Client: The target is ECF RNA polymerase sigma factor SigE from Symmachiella: MPDWDALVREHGPAVLRIAVRILGGLPDAEDVTQDVFCEAWQIQASQQVANWPGLLRRLAVLRSLDKLRRRRSHAPLTEDHLVDTAEAPHDRMLARELADRLRGCLCQLPEQQAAVFSLFYFEHLNREEIATTLGTTVGAVSTAHSKARRNLKTALTETLQEPNCDQR

The starting minibinder is: MSARRLEAEARLAALEAVALAFGDLGSPSGEPSPPAEEVIELIERYQRRVGLPGPDPREEVRRQAARLR

Computed backbone of the complex, before any changes:
């Protein structure tokens, strides 16, 4: 058994960063981080783990996407981590709206598409690294990426072309 | 690392992904489309406002578009 406290200390920040990027805020990301290490503990109890960073990255992405989908089902307009800001309110509001729209699109994607997108765009992995992380082929990664990008571009084009609250 | 910094970095990462979704990944020049240009300008303003150091957003989007081709 590895030194669990050292493993959590070494990899915890990276798991949290992944979760914050997918979920957009700290409270949900902290919950996911705990779930990831709990699941990793259960896995190491039943099998040898050869690649801890790869396993933890995969779990962080998948559990964050699961949480994102559950959060959208129960609380469709969740902005509970943002209170307010006095500086340039319209730019911060636009940035928040676009980021929230991206996350909304992400949670509508099939799991493999959302995971491939997250690893490409948030973790900057190449196709081979993503295929290894997800246990699939480079071809499947390329296909999922093309589909994810097309779906997100279509959905975000609608968002960027929609007027503000003046539209009836 | 503070909670506000992590959340700001996550928002920037999401905005970069939006800009890339509108980029023409097949274009030899890599010039941003008009919607991608608007998002890049928003990234520049937001990054400056929150005081996060980082690469030029325009160059980063171009680099990522080339990587994603």

Consultant: Every structure and binding outcome here comes from prediction rather than measurement.

Client: How does a binder with p.Leu20Val and p.Arg49Ala rank against the start?

Consultant: It is predicted to bind more strongly and becomes the current lead. In binder helix 1, the smaller Val20 still meets target Tyr121, though its backbone hydrogen bond to target Arg149 goes. In helix 2, Arg49 only grazes target Glu87, whereas the Ala49 backbone bonds to target Arg92. Removing a positive charge near that arginine may help, but neither replacement is tested alone.

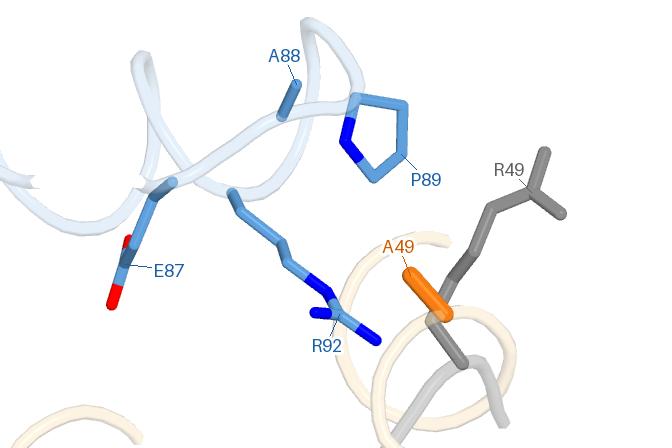
Close-up of p.Arg49Ala with target Glu87 and Arg92, with the old side chain gray, the new one orange and target residues blue. Dashes in these pictures mark polar contacts in a single prediction; the discussion ignores those that don't recur across predictions.

Client: Briefly, what is the expected effect of p.Ala14Lys with p.Leu42His?

Consultant: They are expected to diminish binding greatly, so both are dropped. In the current lead, Ala14 rests on target Ala99 and Leu42 on target Leu94. Polar side chains plausibly suit these nonpolar contacts poorly, but the design cannot be placed reliably, so its contacts are unknown.

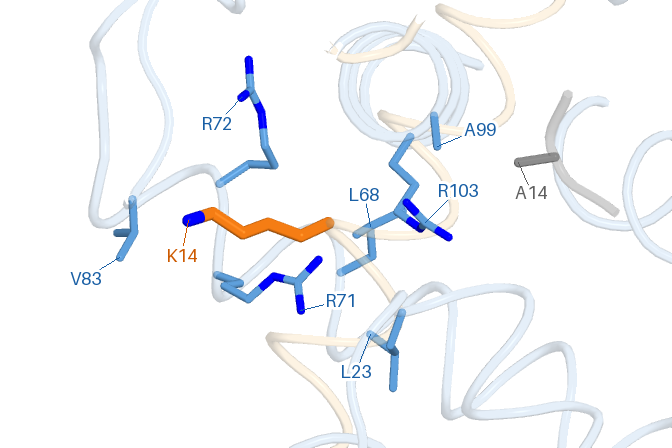
The p.Ala14Lys variant laid onto the earlier design's pose, with target Ala99 and Arg103.

Client: Do p.Leu6Ile, p.Arg11Asn, p.Val18Ala and p.Leu68Ile strengthen, weaken or preserve binding?

Consultant: They preserve it, by this prediction, and the current lead stays. Ile6 adds target Val20, Asn11 trades target Ala95 and Arg96 for Ala99 and a hydrogen bond to Arg103, and Ile68 reaches target His145 and Arg149. However, the shorter Ala18 nearly loses target Leu102 and Leu156. Gains and losses may cancel.

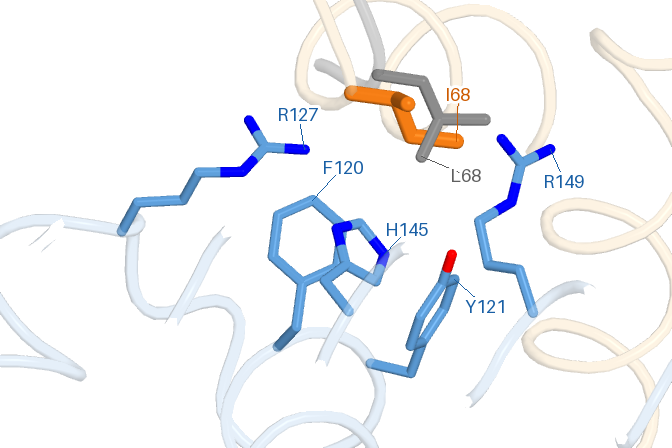
The p.Leu68Ile site with target Phe120, His145 and Arg149.

Client: With p.Arg11Glu, p.Ala14Glu, p.Tyr46Leu and p.Arg67Phe, is binding tighter or looser?

Consultant: Far looser in the model, so none is kept. Glu14 gains a salt bridge to target Arg103, but Glu11 loses target Arg96, and Leu46 exchanges target Arg92 and Ala95 for Asp91. In binder helix 3, Arg67 donates hydrogen bonds to the target backbone at Phe120, His124 and Leu125. A phenylalanine ring cannot, which may contribute to the loss.

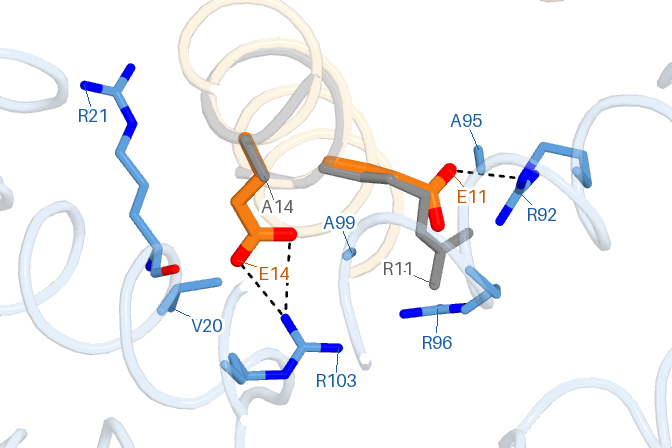
The p.Ala14Glu and p.Arg11Glu sites with target Arg21, Arg96 and Arg103.

Client: Where does a design with p.Glu7Pro, p.Leu25Lys, p.Val39Ala and p.Leu42Arg rank?

Consultant: The current lead is predicted to bind far more strongly and stays. The pose shifts: Pro7 loses the glutamate's hydrogen bond to the target's Leu26 backbone, while Ala39 and Arg42 let go of target Leu98 and Leu94. In the binder's loop, Lys25 leaves target Arg149 and lies near the like-charged Arg57. Proline may also distort helix 1.

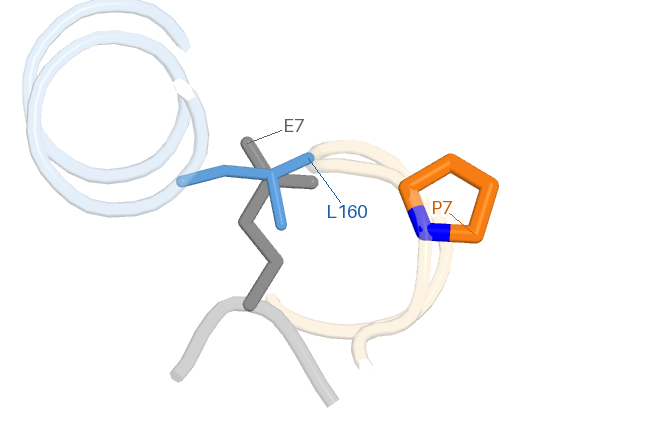
The p.Glu7Pro site with target Leu160, the old binder laid onto the new pose.

Client: What should I expect from p.Ala14Tyr, p.Val20Ile, p.Val50Glu and p.Gln64Asn?

Consultant: Binding is expected to diminish, so the current lead stands. Ile20 keeps target Tyr121, Asn64 remains marginal, and Glu50 adds a salt bridge to target Arg92. Tyr14 reaches beyond target Ala99 to neighbours including Ile22, Leu102 and Phe122, yet binder Glu7 and Ala21 lose their hydrogen bonds. The ring may unsettle helix 1 despite touching more of the target.

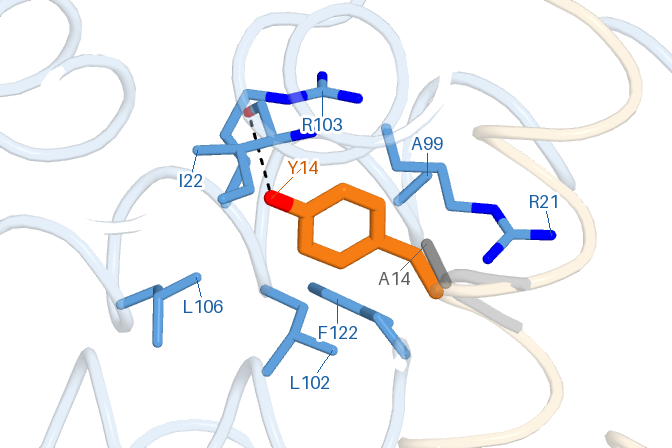
The p.Ala14Tyr site with target Ile22, Ala99, Leu102 and Phe122.

Client: What is your estimate for p.Ala14Val, p.Leu25Ile, p.Gln64Ser and p.Arg67Val?

Consultant: They greatly weaken predicted binding and are not retained. Val14 adds target Leu102 and Phe122, and Ile25 keeps target Arg149. Neither Ser64 nor Val67 holds a lasting contact. Since Gln64 only brushes the target anyway, losing Arg67's hydrogen bonds seems the likelier cost in helix 3.

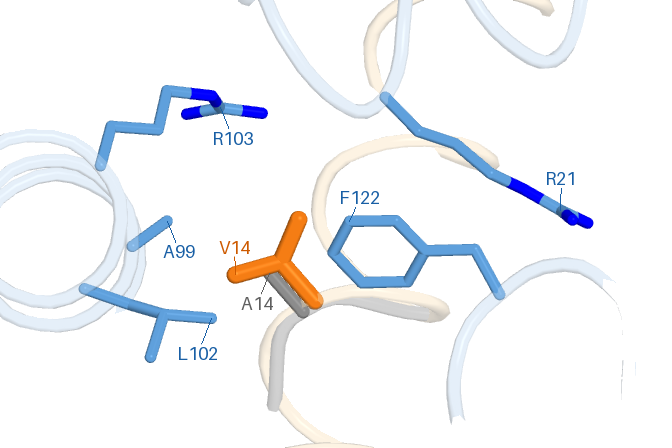
The p.Ala14Val site with target Ala99, Leu102 and Phe122.

Client: Does a design with p.Ala13Leu, p.Ala21Leu and p.Leu68Ala bind more tightly or more loosely?

Consultant: More tightly, as modelled, and it becomes the current lead. Leu13 keeps target Arg21 and Phe122. Where Ala21 offers only a backbone hydrogen bond, Leu21 nestles against target Phe117, Arg149 and Leu152. Ala68 still touches target Phe120, and its backbone now bonds to target Arg127 and Arg149. Added nonpolar packing and a better seated helix 3 may both contribute.

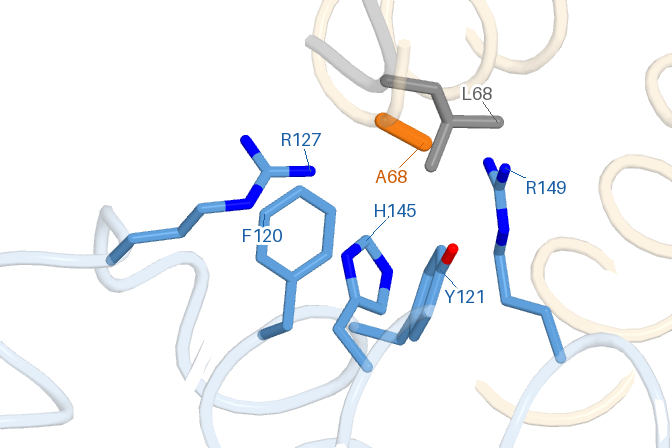
The p.Leu68Ala site with target Phe120, Arg127 and Arg149.

Client: How do p.Leu13Phe, p.Ala14Val and p.Arg67Leu rank against that?

Consultant: The current lead is predicted to be stronger and remains. Phe13 swaps target Phe122 for His124, and Val14 again adds target Leu102 and Phe122. Leu67 merely skims target Phe120, and its nonpolar side chain cannot reproduce arginine's hydrogen bonds. Binder positions 14 and 67 again change together, so their effects cannot be separated.

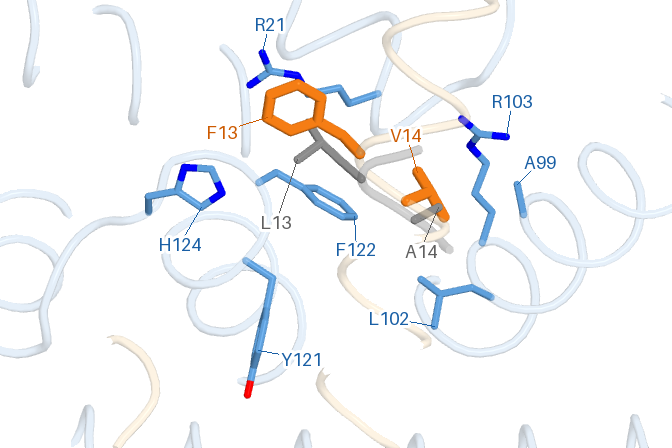
The p.Ala14Val and p.Leu13Phe sites with target Arg21, Ala99, Phe122 and His124.

Client: In short, what do p.Ala3Pro, p.Arg11Val, p.Gly23Val and p.Ala66Arg do?

Consultant: They are expected to enhance binding, and all join the current lead. Val11 keeps target Ala95 while removing a positive charge beside target Arg96, plausibly easing repulsion. In the loop, Val23 gains a backbone hydrogen bond to target Arg149, although binder Asp24 loses its salt bridge there. Pro3 touches target Leu26 as alanine does, and binder position 66 stays unengaged.

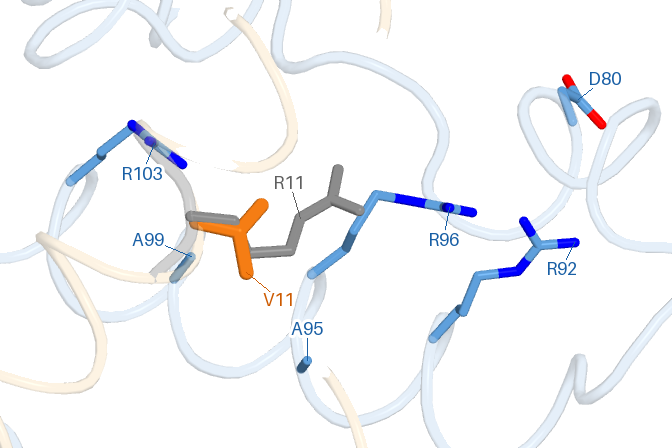
The p.Arg11Val site with target Ala95 and Arg96.

Client: Would p.Leu13Lys with p.Leu21Val strengthen, weaken or preserve binding?

Consultant: Preserve it, by the computed estimate, so the current lead is unchanged. Lys13 loses target Phe122 and sits near the positive Arg21, but bonds to target His124, perhaps in compensation. Val21 keeps target Leu152 and adds Phe117 and Lys153, suggesting that this patch accepts either branched nonpolar side chain.

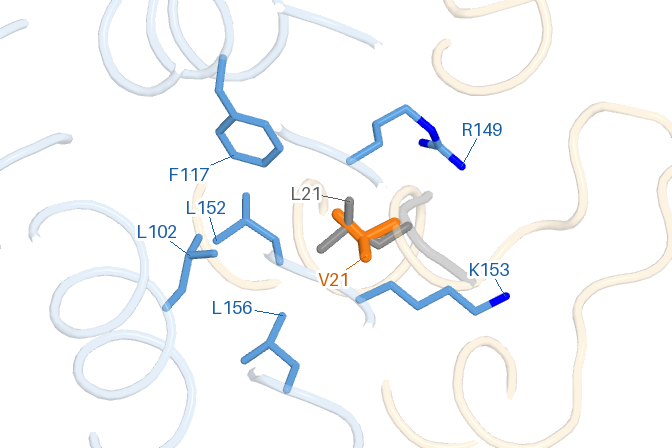
The p.Leu21Val site with target Phe117, Leu152 and Lys153.

Client: Is binding tighter or looser with p.Leu15Val and p.Phe22Tyr?

Consultant: Neither; it is predicted to be about the same, and neither is adopted. The shorter Val15 keeps target Ala95 but loses Leu98, which binder Val18 now touches. Tyr22 keeps target Lys153 and trades packing against Leu156 for a hydrogen bond to Thr157. These conservative exchanges appear to balance.

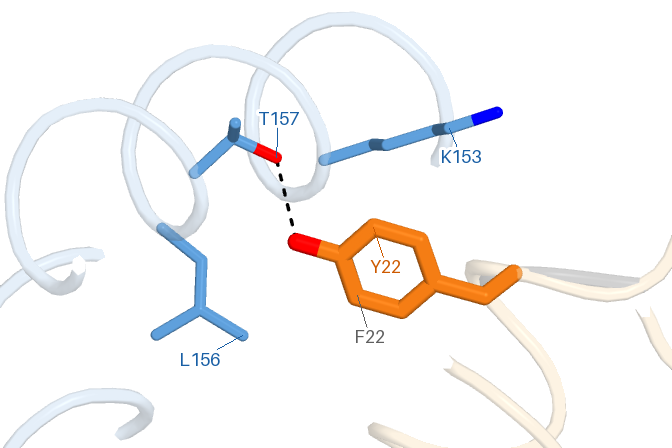
The p.Phe22Tyr site with target Lys153, Leu156 and Thr157.

Client: Which ranks higher, the current lead or a design with p.Ala10Phe, p.Ala49Arg and p.Arg67Lys?

Consultant: The current lead has stronger modelled binding and is retained. Ala10 sits against target Val20 and Arg21, whereas the bulky Phe10 meets target Gly24, Arg96 and Arg103, perhaps because it cannot fit the original spot. Arg49 gains a salt bridge to target Asp91. Lys67 still bonds to the target backbone, though no longer at Phe120, so charge alone may not substitute for arginine.

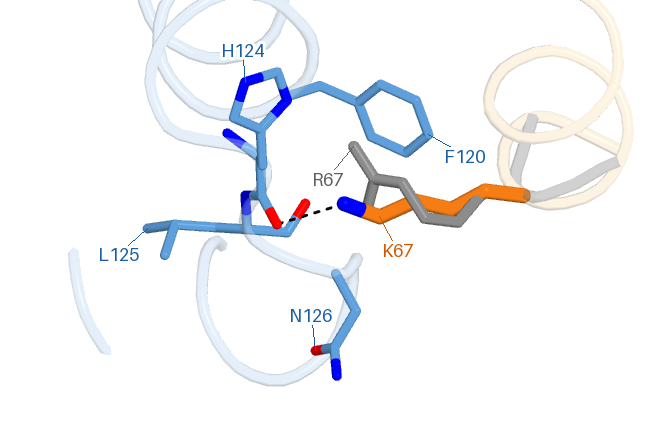
The p.Arg67Lys site with target Phe120, His124, Leu125 and Asn126.

Client: What is the expected effect of p.Val11Leu, p.Phe22Asp and p.Tyr46Trp?

Consultant: A large drop in predicted binding, so none carries forward. No dependable pose emerges, leaving only the old contacts as clues. Phe22 lies against target Lys153 and Leu156, packing that a short, charged aspartate would struggle to supply. Val11 and Tyr46 both touch target Ala95, where larger residues might crowd.

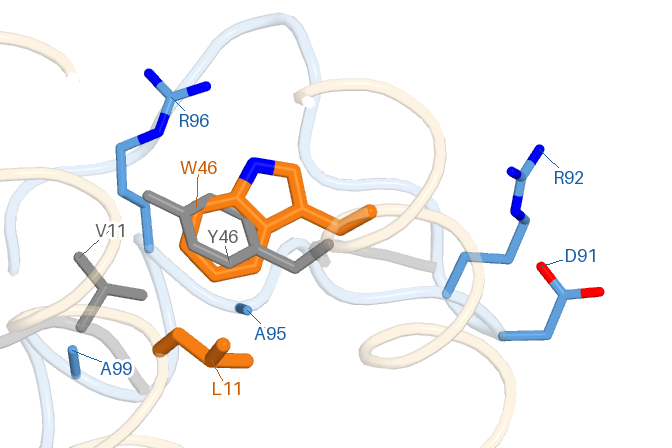
The p.Tyr46Trp and p.Val11Leu sites with target Arg92, Ala95 and Arg96.

Client: What is your estimate for p.Ala10Ile, p.Ala17Leu, p.Leu21Phe and p.Leu42Ile?

Consultant: They sharply weaken computed binding, and the current lead holds. Leu17 adds target Leu102 and Phe122, and Phe21 adds target Phe117, Tyr121 and Leu156. But Ile10 loses target Arg21 and Arg103, Ile42 loses target Leu94, and binder Pro3 and Glu7 release target Leu26. Extra bulk along helix 1 may displace its beginning.

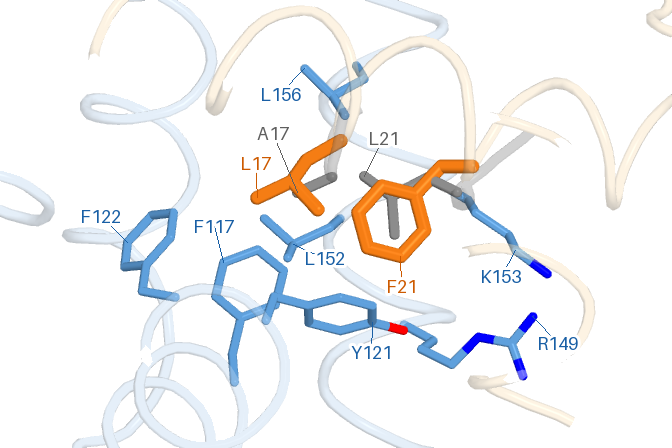
The p.Leu21Phe and p.Ala17Leu sites with target Phe117, Tyr121, Phe122 and Leu156.

Client: Do p.Glu9Lys, p.Leu15Tyr and p.Arg45Met make binding tighter or looser?

Consultant: Looser, by prediction, so they are left out. Tyr15 keeps target Ala95 and Leu98 and adds hydrogen bonds to the target backbone. However, reversing Glu9's charge breaks its salt bridge to target Arg21, and neutral Met45 cannot keep the bridge to target Asp91. Those losses probably outweigh the gain.

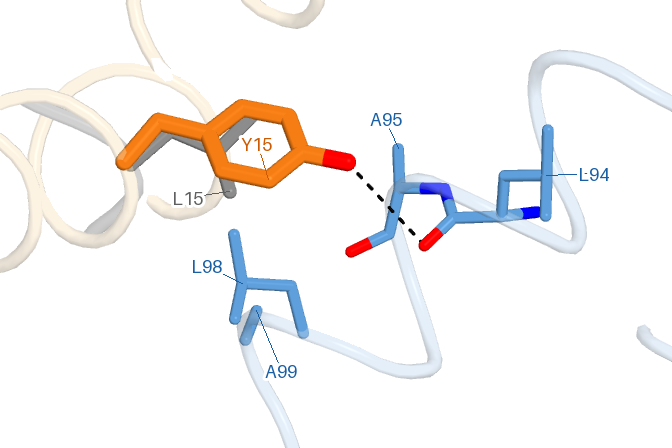
The p.Leu15Tyr site with target Leu94, Ala95 and Leu98.

Client: Which design is best overall?

Consultant: The one carrying p.Ala3Pro, p.Arg11Val, p.Ala13Leu, p.Leu20Val, p.Ala21Leu, p.Gly23Val, p.Arg49Ala, p.Ala66Arg and p.Leu68Ala. It is predicted to bind far better than the start, with a confidently modelled interface.

Its sequence is: MSPRRLEAEAVLLALEAVAVLFVDLGSPSGEPSPPAEEVIELIERYQRAVGLPGPDPREEVRRQARRAR

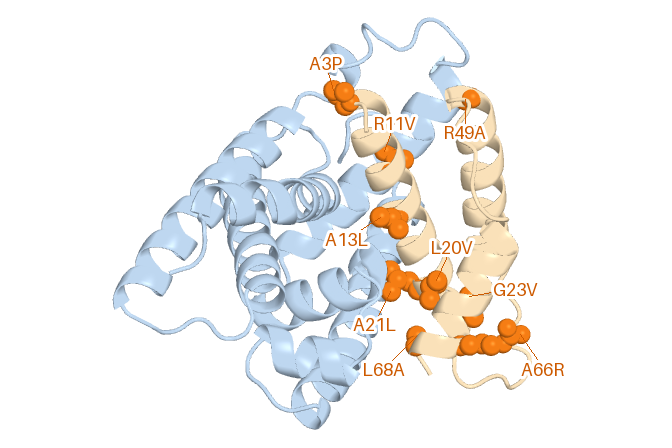
The whole final complex, with the target pale blue, the binder pale orange and side chains that differ from the start as orange spheres.

Client: What does this target want from a binder?

Consultant: The predictions favor a largely nonpolar face on helix 1, though replacements always come in groups, so individual preferences are inferences. Small residues suit binder positions 10, 14 and 17, facing target Val20, Ala99 and Phe117 respectively. Moderate hydrophobic side chains suit 11, 13, 15, 18, 20 and 21, covering target Ala95, Leu98, Leu102, Tyr121, Phe122 and Leu152, with an aromatic at 22 beside target Lys153. On helix 2, Val39 and Leu42 cover target Leu98 and Leu94, and Tyr46 meets target Arg92.

Around that core, they favor specific polar partners: Glu7 for the target's Leu26 backbone, Glu9 for target Arg21, Arg45 for target Asp91, and Arg67 for the target backbone at Phe120 and Leu125, with a small residue at binder position 68.

They argue against enlarging binder Ala10 or Ala14, replacing Leu42 or Arg67, putting proline at 7 or aspartate at 22, and placing arginine at 11 or 49 near the target's arginines. Extra contacts from a bigger side chain are no guarantee of better predicted binding.